# Mutating a minibinder against a bacterial ArsR-family transcriptional regulator

Target, a DNA-binding transcriptional regulator of the ArsR family: MKTALGALGALSHESRLAAFRQLVQAGPDGMSVGELREKLELPPATLTAHLNVLRGASLVHDQREGRVIRVRANYLQMNALLAYLTENCCAGVETCTPAAACTPRPKGARR

Starting binder: MSEEEVKELAKEIAKLVDNLAKGNPEAQKAREEVKELAKEVMEKGSEEAVRKARRIAAKAFRKVMFGN

Structure prediction before any mutation:
């Protein structure tokens, strides 16, 4: 519950949701901060602040690659949010299973 | 869950779905449905209404993030 509320709060901003969606769609390798900034057309300080909020909610991870910071979506945390949201949604319905949760896909995976 | 927790959860779900619907037409119906359910939660503290809002939010989230 508390973890789910934190994730919901972190995604309750247009720019933070857009940033997270880009990282999820980039796949397990994520994106550099520079690539993400260019894609979203955000000022650097604005993106930094939003990424800090996403980090605080454990929705993203950083990896320093020399002078470049690479950001990845935390798929485990996203799946935990989805699992929380779908809890008890399947009263007598077969189509509501945990297997429908967001699982990272290999490169070239169907969208 | 306490009534306060149910209302807090409903508010956060409504915010998420509202943001999902911005620029994503596939979530517009979800936005309207969650808005009405959140009103019910604020008026009655209905756990049933918040559970329905959670299901709708999960479906909309999957559609926006993965295209289904």
């Amino acid at each position: 519950m508390k973890t789910a509320l934190g994730a919901l709060g972190a995604l309750s901003h247009e720019s933070r949701l857009a940033a997270f969606r880009q990282l999820v769609q980039a796949g397990p390798d994520g994106m550099s901060v520079g690539e993400l900034r260019e894609k979203l057309e955000l000022p650097p300080a604005t993106l930094t602040a939003h990424l800090n909020v996403l980090r605080g909610a454990s929705l993203v991870h950083d990896q320093r690659e020399g002078r470049v910071i690479r950001v990845r979506a935390n798929y485990l945390q996203m799946n935990a949010l989805l699992a929380y949201l779908t809890e008890n949604c399947c009263a007598g319905v077969e189509t509501c299973t945990p297997a429908a949760a967001c699982t990272p896909r290999p490169k070239g995976a169907r969208r | 869950m306490s009534e306060e927790e149910v209302k807090e959860l409903a508010k956060e779900i409504a915010k998420l779905v509202d943001n999902l619907a911005k620029g994503n037409p596939e979530a517009q119906k979800a936005r309207e449905e969650v808005k009405e359910l959140a009103k019910e939660v604020m008026e009655k503290g209905s756990e049933e209404a918040v559970r329905k809002a959670r299901r709708i939010a999960a479906k909309a989230f999957r559609k926006v993030m993965f295209g289904n």

Nothing here is measured: the structures are models, and every effect on binding comes from a computed assessment of the interface.

## Mutant 1

Changing the binder's lysine 22 to glutamate and alanine 58 to valine is predicted to weaken binding relative to the parent, the best design so far. Loop residue Lys22 forms a salt bridge with the target's Glu14, whereas Glu22, sharing its charge, keeps no steady contact. In helix 3, Val58 adds target Thr86 to alanine's contact with Leu85, but binder Arg62 loses target Leu82. Neither mutation is kept.

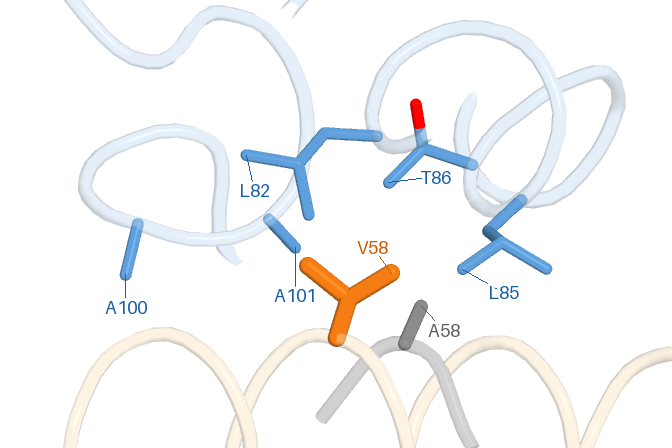
Alanine 58 to valine near target Leu82, Leu85 and Thr86, with the old side chain gray, the new one orange and target residues blue. Here and below, any dashes link polar atoms that lie close in one sampled model; the text goes by what most predictions agree on, which may be fewer bonds.

## Mutant 2

With alanine 58 to tyrosine and arginine 62 to threonine, the binder scores below the parent. Tyr58 spreads over the target's Leu82, Leu85 and Thr86, while the short Thr62 only grazes Leu82, against which arginine rests. The ring may crowd this site, or the arginine may be missed. The parent stays.

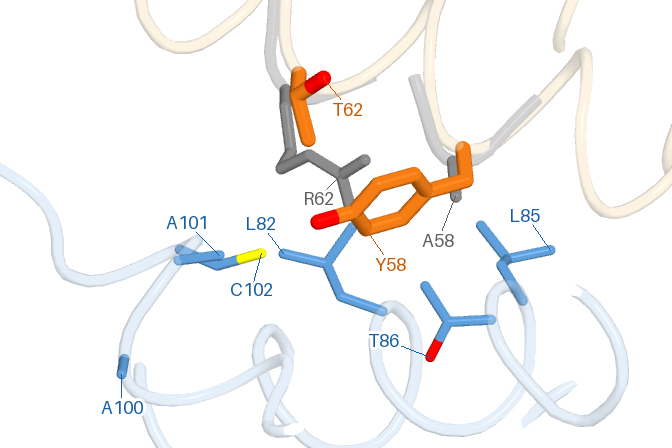
Alanine 58 to tyrosine and arginine 62 to threonine, with target Leu82, Leu85 and Thr86.

## Mutant 3

Arginine 54 to leucine, paired with arginine 62 to tyrosine, is expected to hurt. In helix 3, Arg54 lies against the target's Tyr84 and Leu85 and hydrogen-bonds to the Tyr84 backbone. Leucine has no side-chain donor and keeps only Leu85, while Tyr62 hardly reaches target Leu82. Both mutations are dropped.

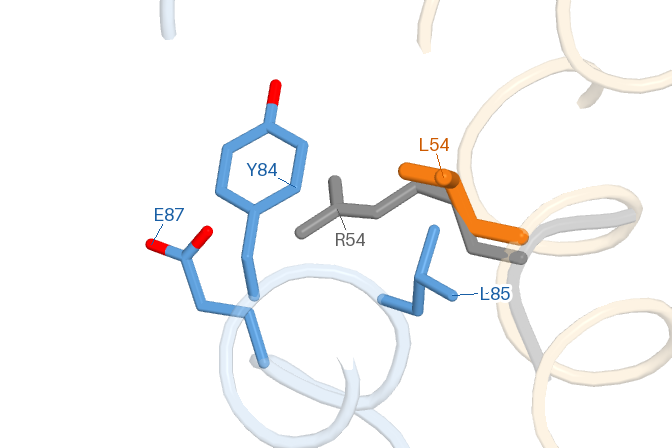
Arginine 54 to leucine, with target Tyr84, Leu85 and Glu87.

## Mutant 4

Isoleucine 13 to arginine scores far below the parent and is discarded. Ile13, in helix 1, only brushes the target's Leu8, yet the mutant cannot be placed reliably on the target. So small a contact does not explain the loss; perhaps a long, charged side chain disturbs the binder's own packing.

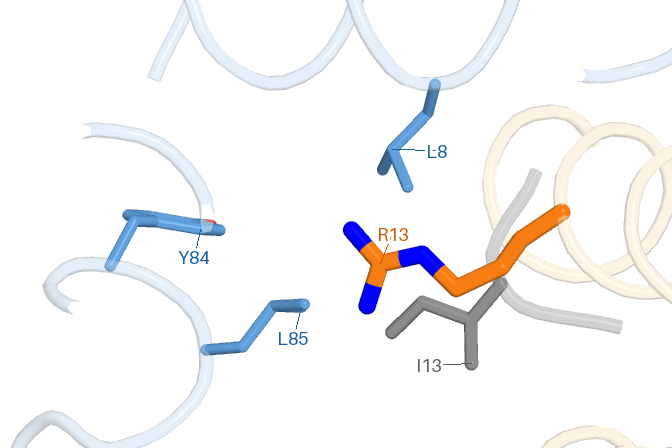
Isoleucine 13 to arginine, laid onto the parent's pose, with target Leu8, Tyr84 and Leu85.

## Mutant 5

Arginine 54 to isoleucine, on its own, is expected to give a weaker binder. The model finds no trustworthy binding mode, so the new contacts are unknown. Like leucine, isoleucine cannot replace arginine's hydrogen bond to the target's Tyr84 backbone, which suggests that this site needs a polar tip. Arg54 remains.

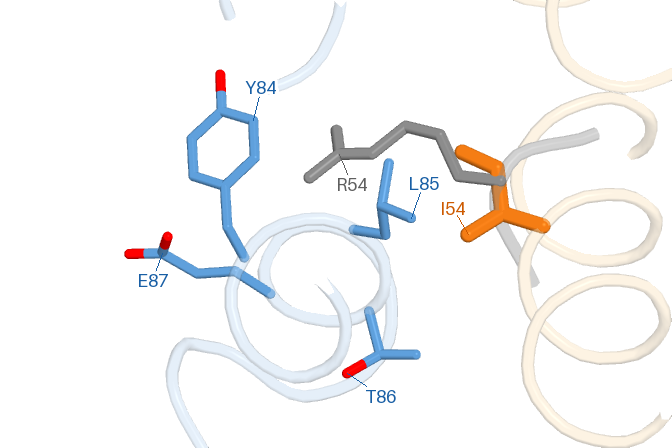
Arginine 54 to isoleucine, with target Tyr84, Leu85, Thr86 and Glu87.

## Mutant 6

Together, leucine 16 to phenylalanine and arginine 54 to lysine are predicted to strengthen binding greatly. In helix 1, Phe16 meets the same target residues as leucine, Leu8 and Leu11, with a broader hydrophobic face. Lys54 preserves arginine's contacts and backbone hydrogen bond and adds a salt bridge to target Glu87.

Helix 1 also adjusts: binder Asn19 trades its hydrogen bond to the target's Ser12 backbone for bonds to the His13 and Glu14 backbone, and binder Leu9 and Glu12 lose target Leu5 and Leu8, respectively. The credit cannot be divided between the mutations, and both enter the new parent.

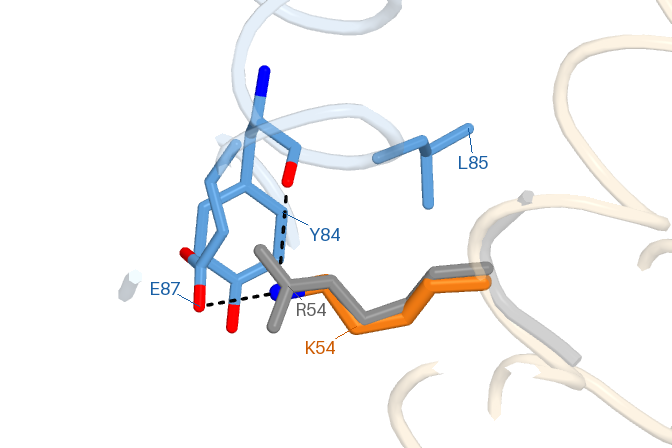
Arginine 54 to lysine, with target Tyr84, Leu85 and Glu87.

## Mutant 7

Lysine 22 to arginine with valine 64 to tyrosine scores about level with the parent. Either basic residue at 22 now makes only glancing contact with the target's Glu14. Near the end of helix 3, Tyr64 keeps valine's backbone hydrogen bond to target Arg21 and lays its ring against Leu17 and Arg21. Binder Glu8 also reaches target Leu5. The added contacts bring no net gain, and the parent is unchanged.

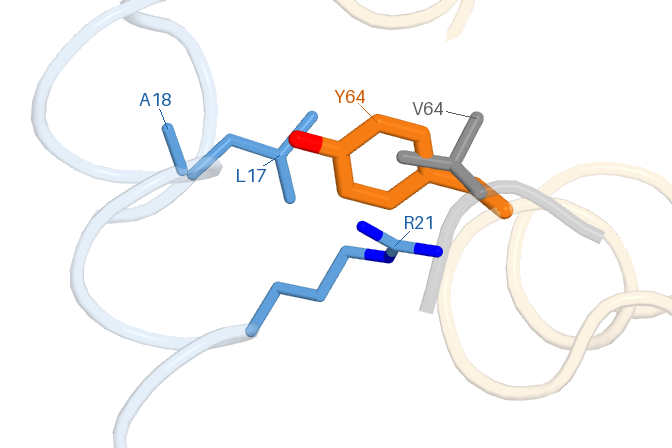
Valine 64 to tyrosine, with target Leu17, Ala18 and Arg21.

## Mutant 8

Combining isoleucine 13 to tyrosine with lysine 54 to methionine is expected to hurt badly. No dependable pose emerges. Methionine has roughly lysine's reach but lacks the amine that bonds to the target's Tyr84 backbone and Glu87, while tyrosine adds bulk where Ile13 scarcely meets target Leu8. Either could be responsible, and neither is retained.

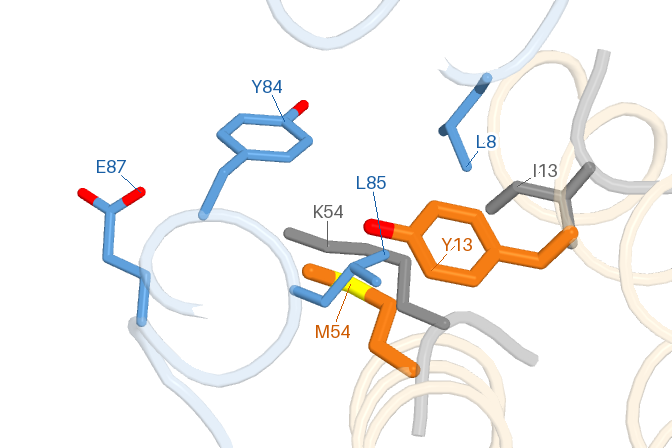
Lysine 54 to methionine and isoleucine 13 to tyrosine, with target Leu8, Tyr84, Leu85 and Glu87.

## Mutant 9

A binder carrying asparagine 19 to alanine and valine 64 to tyrosine scores above the parent. Ala19 gives up hydrogen bonds to the target backbone at Leu11, His13 and Glu14 but still sits against Ser12 and His13. Tyr64 again covers target Leu17 and Arg21, and this time also hydrogen-bonds to the Ala18 backbone. Binder Leu9 regains target Leu5.

Since Tyr64 brings no gain alongside Arg22, its value may depend on its partner, or Ala19 may contribute in its own right. Both mutations carry forward.

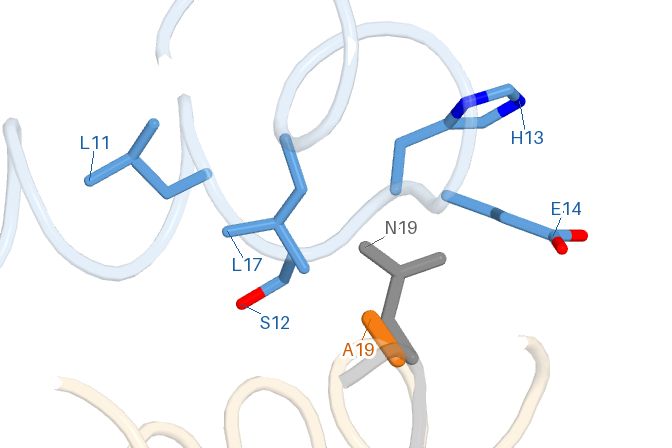
Asparagine 19 to alanine, with target Leu11, Ser12, His13, Glu14 and Leu17.

## Mutant 10

Glutamate 12 to leucine plus phenylalanine 66 to proline is predicted to weaken binding sharply. In helix 1, position 12 moves from the target's Leu5 to Leu8 and gains a backbone hydrogen bond to Ser12. At the end of helix 3, Pro66 abandons phenylalanine's contacts with target Met78 and Cys102 and merely skims Gln25. Losing the ring and introducing a helix breaker is a plausible cause, though untested alone. The pair is rejected.

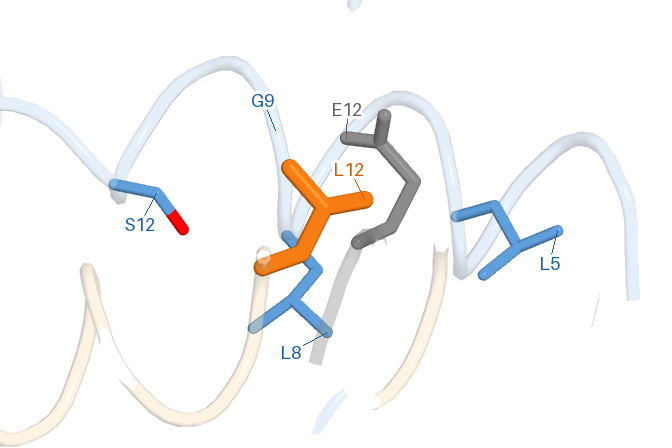
Glutamate 12 to leucine, with target Leu5, Leu8, Gly9 and Ser12.

## Mutant 11

Tyrosine 64 to glycine is expected to make a much weaker binder. The backbone hydrogen bond to the target's Arg21 survives, but the packing against Leu17 and Arg21 and the bond to Ala18 disappear. Glycine also favors helices poorly, so the penalty may reflect a looser helix 3 as well as lost contact. Tyr64 stays.

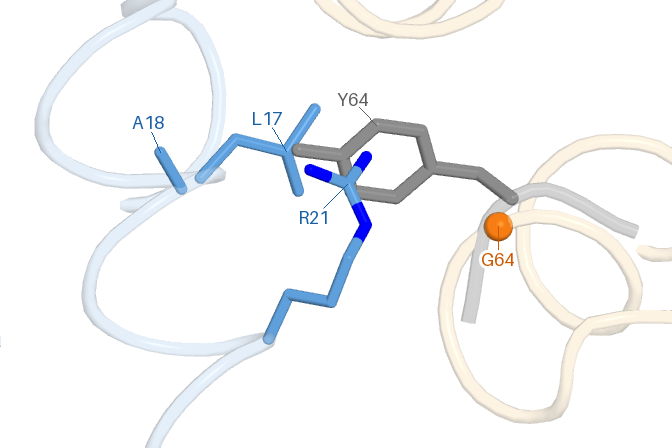
Tyrosine 64 to glycine, with target Leu17, Ala18 and Arg21.

## Mutant 12

The pairing of alanine 58 to asparagine and tyrosine 64 to phenylalanine scores below the parent. Phe64 still covers the target's Leu17 and Arg21 but has no hydroxyl for the Ala18 backbone. Asn58 puts a polar amide against hydrophobic target Leu85. Meanwhile binder Phe61 loses target Met78, and binder Arg62 gains Leu82. Either mutation could account for the drop, and both are set aside.

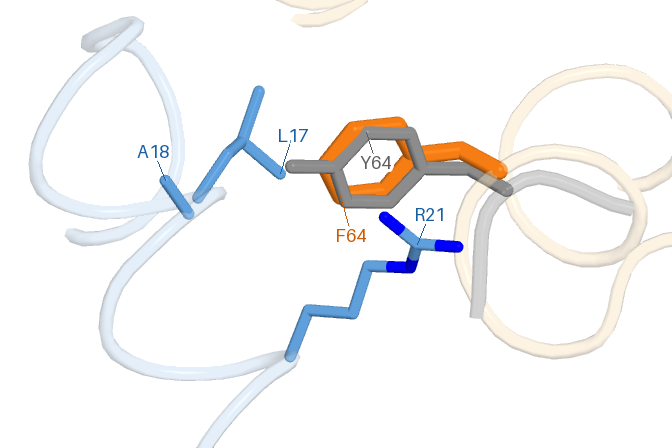
Tyrosine 64 to phenylalanine, with target Leu17, Ala18 and Arg21.

## Mutant 13

Glutamate 12 to alanine is expected to help. Where glutamate leans on the target's Leu5, alanine nestles against Leu8, although binder Leu9 lets go of Leu5. A small, helix-favoring residue probably suits these leucines better than a carboxylate does. Leu12 also reaches Leu8, but its pairing with Pro66 leaves its own effect unknown. This mutant becomes the parent.

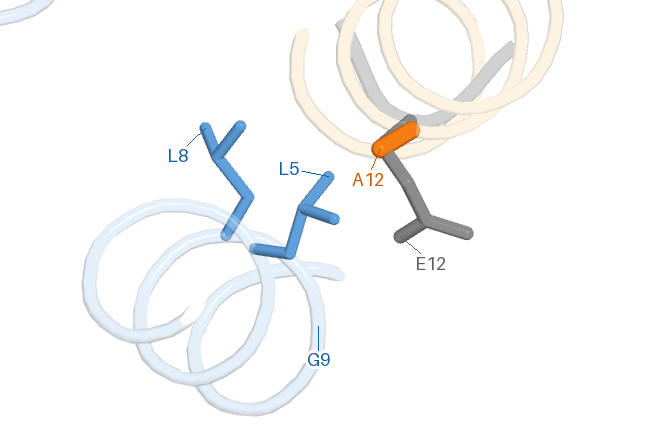
Glutamate 12 to alanine, with target Leu5, Leu8 and Gly9.

## Mutant 14

Predicted binding hardly changes with lysine 15 to arginine and methionine 65 to leucine. Arg15 in helix 1 loosens lysine's contact with the target's Ser12. Leu65 keeps target Phe20, Arg21 and Val24, adding Met78 and a backbone hydrogen bond to Gln25. Binder Phe61 shifts from Met78 toward target Phe20 and Leu81. The hydrophobic patch seems to be repacked without being improved, and the parent stands.

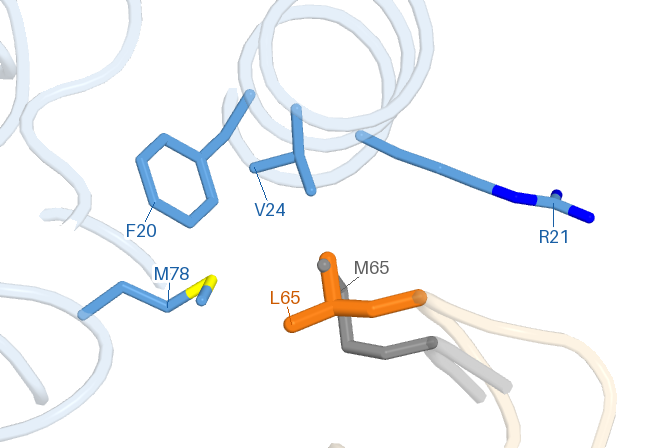
Methionine 65 to leucine, with target Phe20, Arg21, Val24 and Met78.

## Mutant 15

Alanine 19 to asparagine together with tyrosine 64 to isoleucine scores about the same as the parent. Asn19 restores the hydrogen bonds to the target backbone at Leu11, His13 and Glu14, while Ile64 retains only the backbone bond to target Arg21. Gain and loss may cancel. Alternatively, because Gly64 keeps that same bond and fares far worse, a substantial side chain may matter in ways the contacts do not show. Ala19 and Tyr64 are kept.

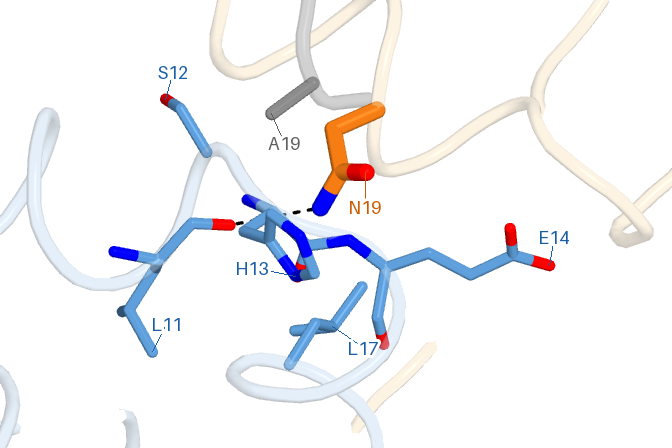
Alanine 19 to asparagine, with target Leu11, Ser12, His13, Glu14 and Leu17.

## Mutant 16

Methionine 1 to isoleucine and leucine 9 to valine are jointly predicted to weaken binding. The binder's N-terminal Met1 touches the target's own Met1, but Ile1 holds no stable contact. In helix 1, Leu9 reaches target Met1 and Tyr84, whereas Val9 only brushes Leu5 and Tyr84. Both beta-branched replacements seem too short for their sites, and neither is adopted.

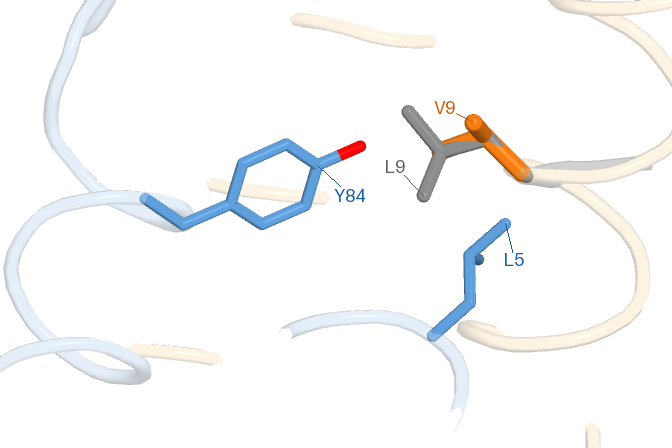
Leucine 9 to valine, with the old binder laid onto the new pose beside target Leu5 and Tyr84.

## Mutant 17

Introducing leucine 20 to glycine and arginine 62 to tyrosine gives a score far below the parent's. Leu20 in helix 1 presses against the target's Leu17, which glycine almost entirely leaves. Tyr62 exchanges arginine's faint contacts with target Leu82 and Thr86 for Pro98 and Ala99. Lost hydrophobic packing and a less stable helix at 20 are likely contributors, though Tyr62 may share the blame. The parent remains.

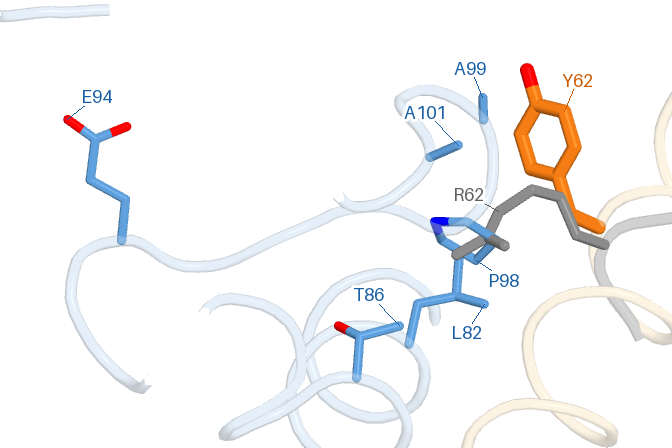
Arginine 62 to tyrosine, with target Leu82, Thr86, Pro98 and Ala99.

## Mutant 18

Tyrosine 64 to tryptophan with methionine 65 to leucine is expected to yield a weaker binder. Trp64 covers the target's Leu17, Ala18 and Arg21 but lacks tyrosine's hydrogen bond to Ala18. Leu65 again adds target Met78 and the backbone bond to Gln25, as binder Phe61 moves from Met78 to Phe20. Farther away, binder Lys54 loses its salt bridge to target Glu87. Leu65 is tolerated alongside Arg15, so suspicion falls on tryptophan or on the combination. Neither mutation is kept.

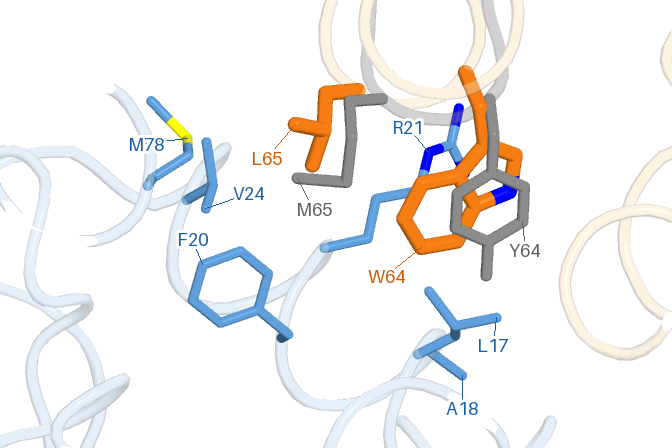
Methionine 65 to leucine and tyrosine 64 to tryptophan, with target Leu17, Ala18, Phe20, Arg21, Val24 and Met78.

## The final binder and what the target favors

The best design is mutant 13, which scores far above the starting binder and has a confidently modelled interface. It carries glutamate 12 to alanine, leucine 16 to phenylalanine, asparagine 19 to alanine, arginine 54 to lysine and valine 64 to tyrosine.

Final binder: MSEEEVKELAKAIAKFVDALAKGNPEAQKAREEVKELAKEVMEKGSEEAVRKAKRIAAKAFRKYMFGN

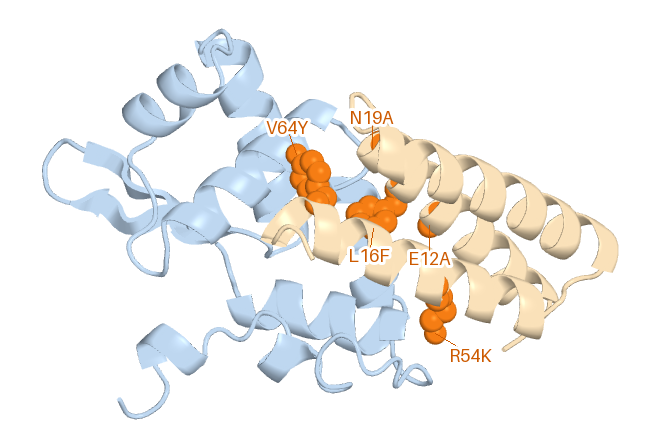
The final complex, with the target pale blue, the binder pale orange and side chains that differ from the start as orange spheres.

The predictions favor a largely hydrophobic face built from helices 1 and 3, with polar anchors at its edges. On helix 1, they favor Leu9 against the target's Met1 and Tyr84, a small Ala12 against Leu8, Phe16 over Leu8 and Leu11, and Leu20 against Leu17. Position 19, beside target Ser12 and His13, accommodates alanine or asparagine.

On helix 3, position 54 is best served by a long, basic hydrogen-bond donor, with lysine reaching both the target's Tyr84 backbone and Glu87. Ala58 sits against target Leu85, and no mutant with a larger residue there improves, although each carries a second mutation. Phe61, Met65 and Phe66 cover the target patch of Leu11, Phe20, Val24, Met78 and Leu82. Tyrosine at 64 combines packing on target Leu17 and Arg21 with a bond to Ala18, though isoleucine is tolerated alongside Asn19.

The clearest things to avoid, each predicted to hurt alone, are arginine at 13, isoleucine at 54 and glycine at 64. Paired mutations also argue against other nonpolar residues at 54, tyrosine at 13, glycine at 20, glutamate at 22, proline at 66 and shorter side chains at 1 and 9.